The target is an Escherichia protein of the adhesin biosynthesis transcription regulatory family.

Target sequence: MIKMSSPRYIEKELFWFVIDISNIRSEKVIYALHDHLVEGDTRMDVCDKYKVNPGYLSIKLKEFHRLHEKIKTFIHNNFDCQVDVKYVQDFNKY

Starting binder sequence: NEIKRANKIVLKILAKGKEAVEKGGKLSEILEPFFDAGYLAKKYRKKDEIFARGYKLFLKIFAKQLDADSEEEIRKLALEFFEKAEKIFKEGQ

Predicted structure:
Amino acid sequence: MIKMSSPRYIEKELFWFVIDISNIRSEKVIYALHDHLVEGDTRMDVCDKYKVNPGYLSIKLKEFHRLHEKIKTFIHNNFDCQVDVKYVQDFNKY
Amino acid sequence: NEIKRANKIVLKILAKGKEAVEKGGKLSEILEPFFDAGYLAKKYRKKDEIFARGYKLFLKIFAKQLDADSEEEIRKLALEFFEKAEKIFKEGQ
């Protein structure tokens, strides 16, 4: 696996918004996803840290990304350019 | 106090949202008050049970909008939110 720093970490407020909409409820999994997606820790490190099965984390990571993409598509499709930017920034800023 | 003022603001936003639906406004004009209300509900959800209930409703409706097949369905779901949220936040007056 090519290990690169992600050029785009997810902002903390947006991460929790996606979690709020999701059906992901395991604290261990949520914190592992957070440290991976927000803080940039590797999948191996977060699985070790939180004692999460790597295969299970992979499934939940895919679920998270699918939902995040649905949200982005919804915003893009249903707002003009100025409004779309505003709502993305508002969720990230708050 | 701050919570009481926020409750009144949410009710005004909900009324604006219902008005936008009634006059057939652009979807963005309907969704703007929808997300404004959702944001305020989120902001105060840990400080007040009415806001927590409003936020839970917001999340439920938004999840359905993400899977909606048409703009008309998104509009109907927004109206459902405005009407049900109005009842919730009126209890906070």

All structures and outcomes here are computed rather than measured, so read every effect on binding as a prediction.

## Candidate 1: Tyr39Phe/Gln65Tyr

If you make Tyr39Phe/Gln65Tyr in this binder, predicted binding goes down sharply. On helix 2, position 39 loses its hydroxyl and moves from target Tyr94 to Phe17 and Phe91. On helix 3, Tyr65 lies against target Phe74, as the glutamine did. These contacts don't reveal which edit does the damage, and the starting design remains the baseline.

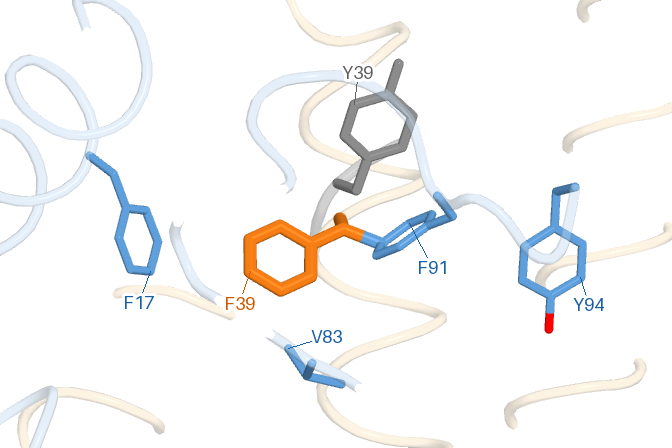
Tyr39Phe near target Phe17, Val83, Phe91 and Tyr94, with the old side chain gray, the new one orange and target residues blue. Here and below, any dashes link polar atoms that lie close in one sampled model; a bond that most other predictions lack is treated as absent in the text.

## Candidate 2: Phe62Leu

Phe62Leu: a much worse binder, by prediction. From helix 3, Phe62 reaches a hydrophobic cluster of target Phe17, Ile21, Ile71 and Phe74. Leucine loses Ile71, and binder Phe35 loses target Ile75. New contacts elsewhere with target Phe91 and Tyr94 don't compensate, which suggests that filling this cluster takes the larger, flat ring.

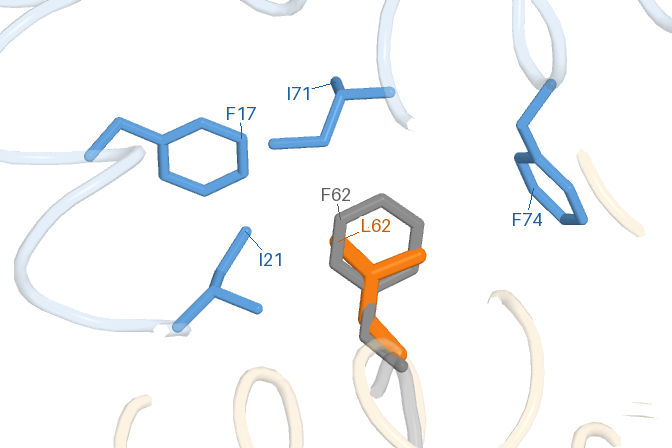
Phe62Leu among target Phe17, Ile21, Ile71 and Phe74.

## Candidate 3: Tyr39Lys/Leu66Met

According to the structural model, Tyr39Lys/Leu66Met decreases binding. Lys39 keeps target Tyr94 and adds Phe91, while Met66 on helix 3 keeps target Ile71 and Phe74 and adds Lys70. Touching more residues evidently isn't enough. A charge beside aromatic rings may be costly, as may methionine's flexibility, but the two effects can't be separated.

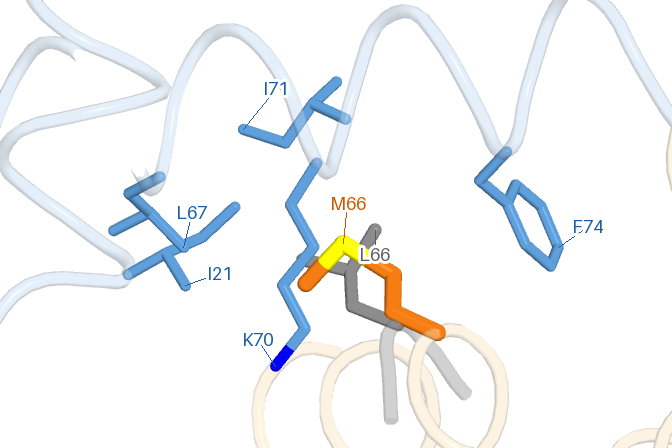
Leu66Met with target Ile21, Leu67, Lys70, Ile71 and Phe74.

## Candidate 4: Leu31Thr/Gln65Arg

Were the binder to take on Leu31Thr/Gln65Arg, the expected result would be a large loss of binding. In the baseline, Leu31 on helix 2 rests against target Phe74, Asn78 and Phe79, and Gln65 also meets Phe74. The candidate can't be placed reliably on the target, so its contacts are unknown. A small polar residue and a new charge plausibly suit this greasy patch poorly.

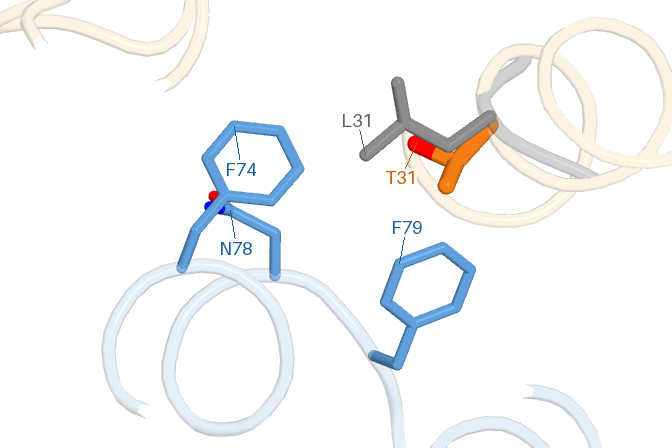
Leu31Thr laid onto the baseline's pose, beside target Phe74, Asn78 and Phe79.

## Candidate 5: Phe62Gln/Leu66Met

With Phe62Gln/Leu66Met, the modelled complex seems far more loosely bound, and no dependable binding arrangement emerges. Both original residues cover target Ile71 and Phe74. Since even leucine fares badly at 62, a polar amide there is the natural suspect, though Met66 may contribute.

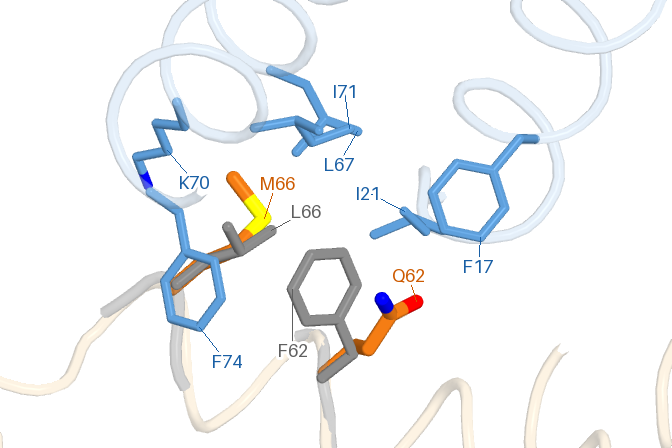
Phe62Gln/Leu66Met laid onto the baseline's pose, near target Phe17, Ile21, Lys70, Ile71 and Phe74.

## Candidate 6: Pro33Leu

Scoring Pro33Leu suggests better predicted binding. Neither residue makes lasting contact with the target, so direct packing doesn't explain the gain. Proline lacks the backbone NH used in helical hydrogen bonds, and replacing it may steady helix 2, which carries the interface residues Leu31 and Phe35. This candidate becomes the baseline.

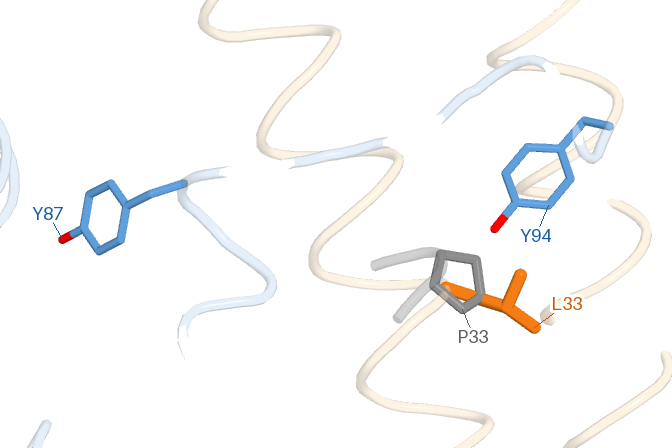
Pro33Leu, shown with target Tyr87 and Tyr94.

## Candidate 7: Lys12Asp/Leu33Val

Make Lys12Asp/Leu33Val in the new baseline, and predicted binding stays about where it is. Neither position 12, on helix 1, nor position 33 engages the target consistently before or after, which probably explains the tolerance. The baseline keeps Lys12 and Leu33.

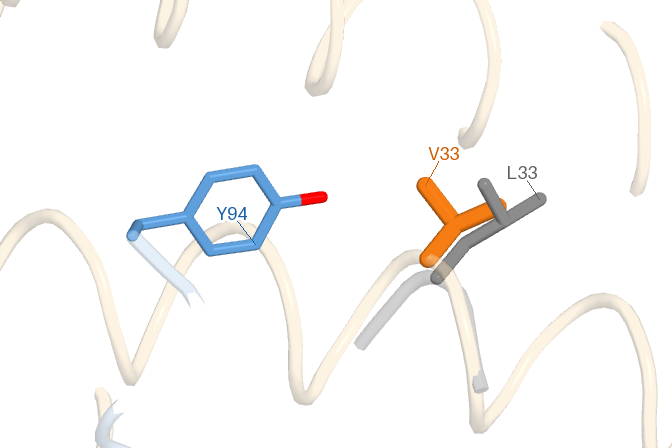
Leu33Val, shown with target Tyr94.

## Candidate 8: Asp36Asn/Leu59Asn

Asp36Asn/Leu59Asn: a weaker binder in the model. On helix 2, Asp36 only grazes target Tyr94, whereas Asn36 hydrogen-bonds to it and packs against both it and Phe91. On helix 3, however, Leu59's packing against target Asp20 gives way to a faint touch on Asp20 and Ile21, and binder Leu27 loses target Asn78. The lost packing may outweigh the new hydrogen bond.

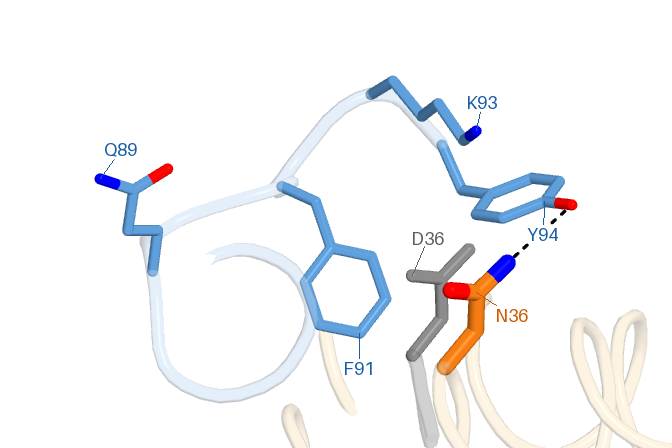
Asp36Asn near target Gln89, Phe91, Lys93 and Tyr94.

## Candidate 9: Leu31Phe

The model predicts that Leu31Phe greatly decreases binding. The ring keeps target Phe74 and Phe79 but drops leucine's contact with Asn78, and binder Phe35 comes off target Phe74. The site probably selects for shape as well as hydrophobicity, with leucine fitting better than a rigid ring.

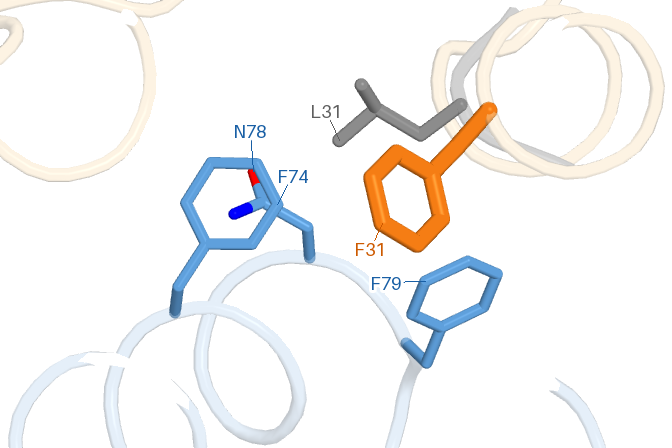
Leu31Phe beside target Phe74, Asn78 and Phe79.

## Candidate 10: Leu40Arg/Leu59Lys

Giving the binder Leu40Arg/Leu59Lys would bring a predicted loss of binding. Position 40, on helix 2, has no stable target partner either way. Lys59 still lies against target Asp20 and adds a salt bridge to it, but binder Tyr55 loses its hydrogen bond to that same carboxylate. The new pairing may simply displace a useful one, although Arg40 could share the blame.

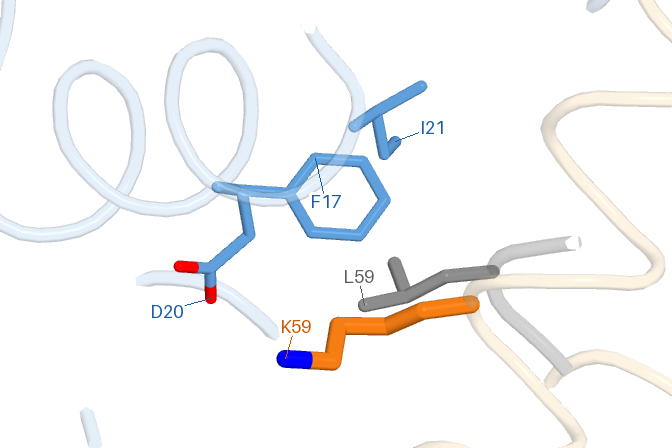
Leu59Lys with target Phe17, Asp20 and Ile21.

## Candidate 11: Phe62Met/Gln65Phe

With Phe62Met/Gln65Phe, the computed complex looks much less tightly bound. Met62 holds target Phe17 and Phe74 but lets go of Ile21 and Ile71, while Phe65 meets the same Phe74 as glutamine. This again fits a need for the ring at 62, without isolating that edit.

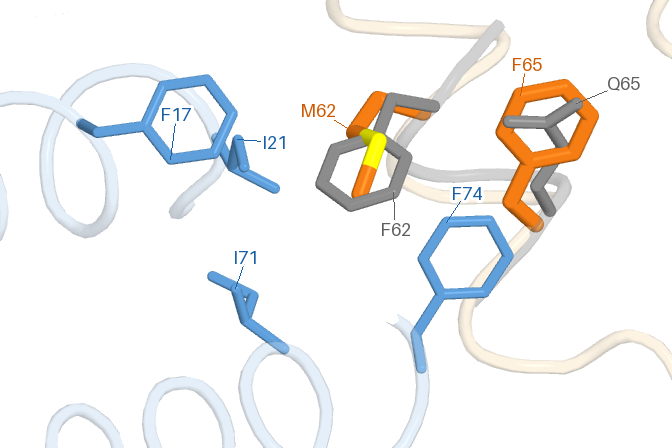
Phe62Met/Gln65Phe among target Phe17, Ile21, Ile71 and Phe74.

## Candidate 12: Gln65Leu

Evaluating Gln65Leu points to far poorer predicted binding. Leucine still touches target Phe74, but binder Ile74 on helix 4 loses that ring, and binder Leu27 loses target Asn78. A new salt bridge from binder Lys42 to target Glu13 doesn't rescue it. Here the edit at 65 stands alone, and the tyrosine, arginine and phenylalanine candidates also fare badly. Glutamine's slim, neutral, polar side chain may let its neighbours settle around Phe74.

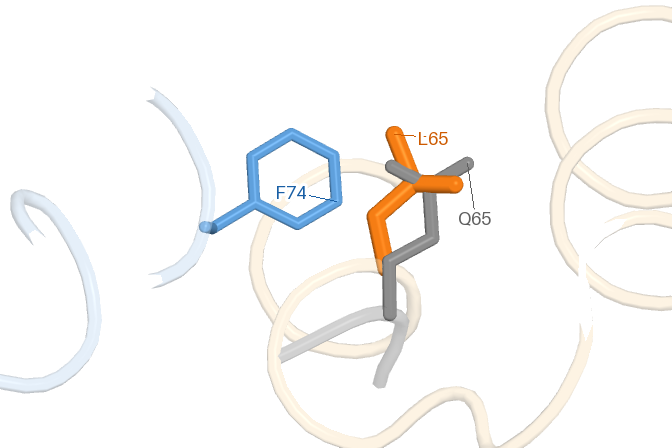
Gln65Leu beside target Phe74.

## Candidate 13: Tyr39Ile

If you introduce Tyr39Ile, predicted binding holds roughly steady. Tyr39, which in the current baseline leans on target Phe91, gives way to an isoleucine touching target Lys86 and Gln89. Binder Ile9 gains target Tyr94, and binder Phe35 loses target Phe74. That loss is tolerated here, so it is unlikely to explain Leu31Phe by itself. The baseline is unchanged.

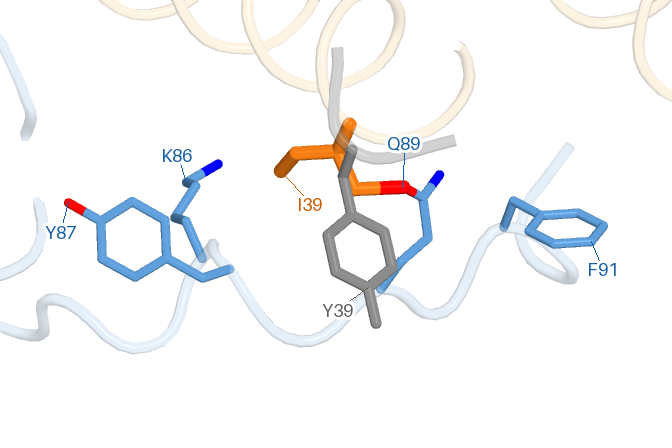
Tyr39Ile near target Lys86, Tyr87, Gln89 and Phe91.

## Candidate 14: Glu32Ile

Glu32Ile: essentially no change in predicted binding. Glu32, on helix 2, pairs with target Lys86 in the starting design but only brushes Phe79 in the baseline. Isoleucine finds target Tyr87 instead. Neither contact seems decisive, and the edit isn't kept.

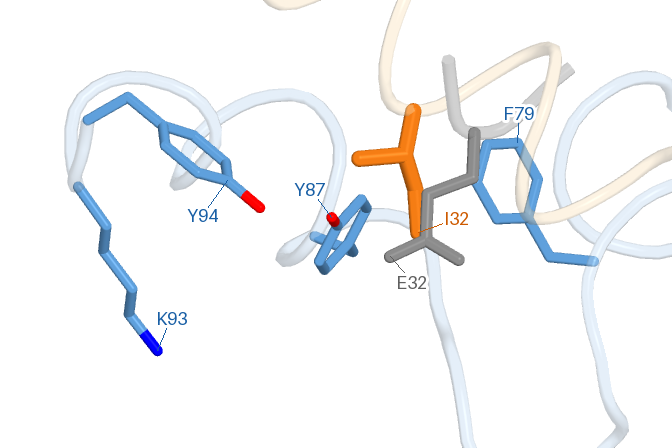
Glu32Ile with target Phe79, Tyr87, Lys93 and Tyr94.

## Candidate 15: Phe58Tyr

By the model's estimate, Phe58Tyr cuts binding steeply. Phe58, on helix 3, sits against target Phe17, whereas tyrosine hardly reaches it. The only addition is a hydroxyl, which may lack room or a hydrogen-bond partner and so push the ring out of place.

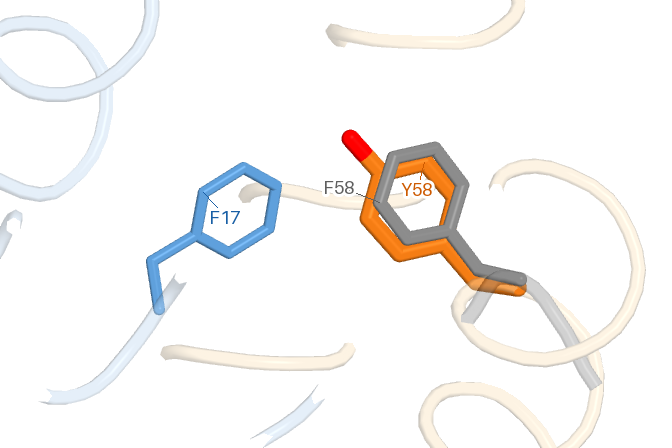
Phe58Tyr beside target Phe17.

## Candidate 16: Tyr39Met/Lys42Arg

Were the binder to adopt Tyr39Met/Lys42Arg, the predicted result would be improved binding. Position 39 moves from target Phe91 to Phe17, while binder Phe35 loses target Phe74. Further along helix 2, Lys42 has no consistent partner, but Arg42 forms salt bridges with target Glu13 and Asp20. Arginine's broad guanidinium suits spanning carboxylates, and methionine can mould itself to a ring, so either or both may be responsible. Both edits are kept.

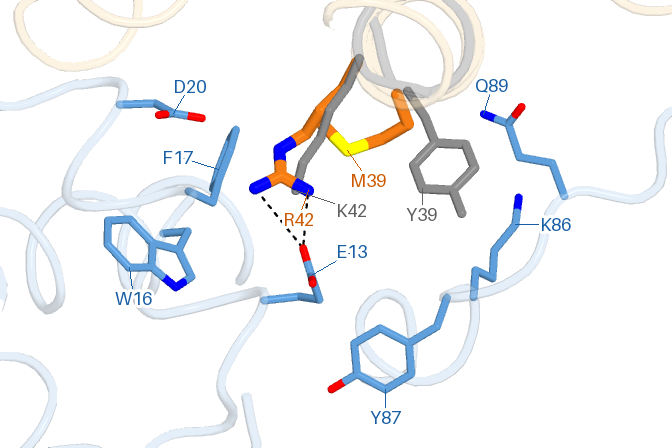
Tyr39Met/Lys42Arg with target residues including Glu13, Trp16, Phe17 and Asp20.

## What this target wants

The best design is Pro33Leu/Tyr39Met/Lys42Arg, which is predicted to bind far better than the start and has a confidently modelled interface.

Final sequence: NEIKRANKIVLKILAKGKEAVEKGGKLSEILELFFDAGMLARKYRKKDEIFARGYKLFLKIFAKQLDADSEEEIRKLALEFFEKAEKIFKEGQ

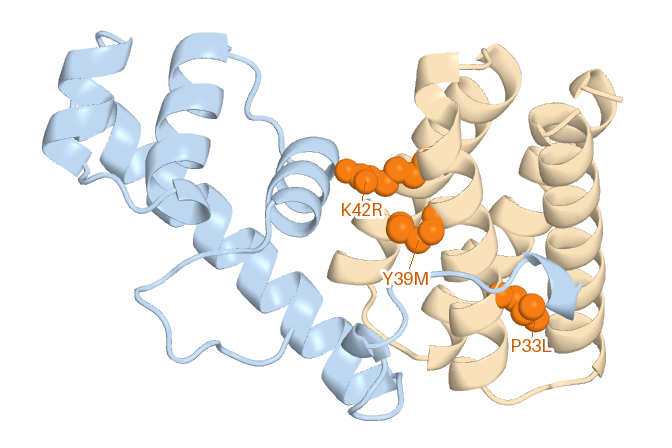
The whole final complex, with the target pale blue, the binder pale orange and the side chains from Pro33Leu/Tyr39Met/Lys42Arg as orange spheres.

The predictions favor a closely fitted hydrophobic centre: Phe62 against target Phe17, Ile21, Ile71 and Phe74, Phe58 against target Phe17, and Leu31 against target Phe74, Asn78 and Phe79. They also favor keeping Gln65 beside target Phe74. Binder Leu59 and Leu66 look worth retaining, though that evidence comes only from paired edits.

Around this centre, the favored design matches the target's charges. Binder Arg42 pairs with target Glu13 and Asp20, binder Tyr55 hydrogen-bonds to target Asp20, and binder Asp67 pairs with target Lys70. Helix 2 does better without proline at 33, and with Met39 and Arg42 together, while binder positions 12 and 32 appear more forgiving.

The predictions argue against giving up the ring at 62, adding a hydroxyl at 58, putting a ring at 31 or making 65 hydrophobic. They also favor preserving the central fit over collecting extra contacts at the rim.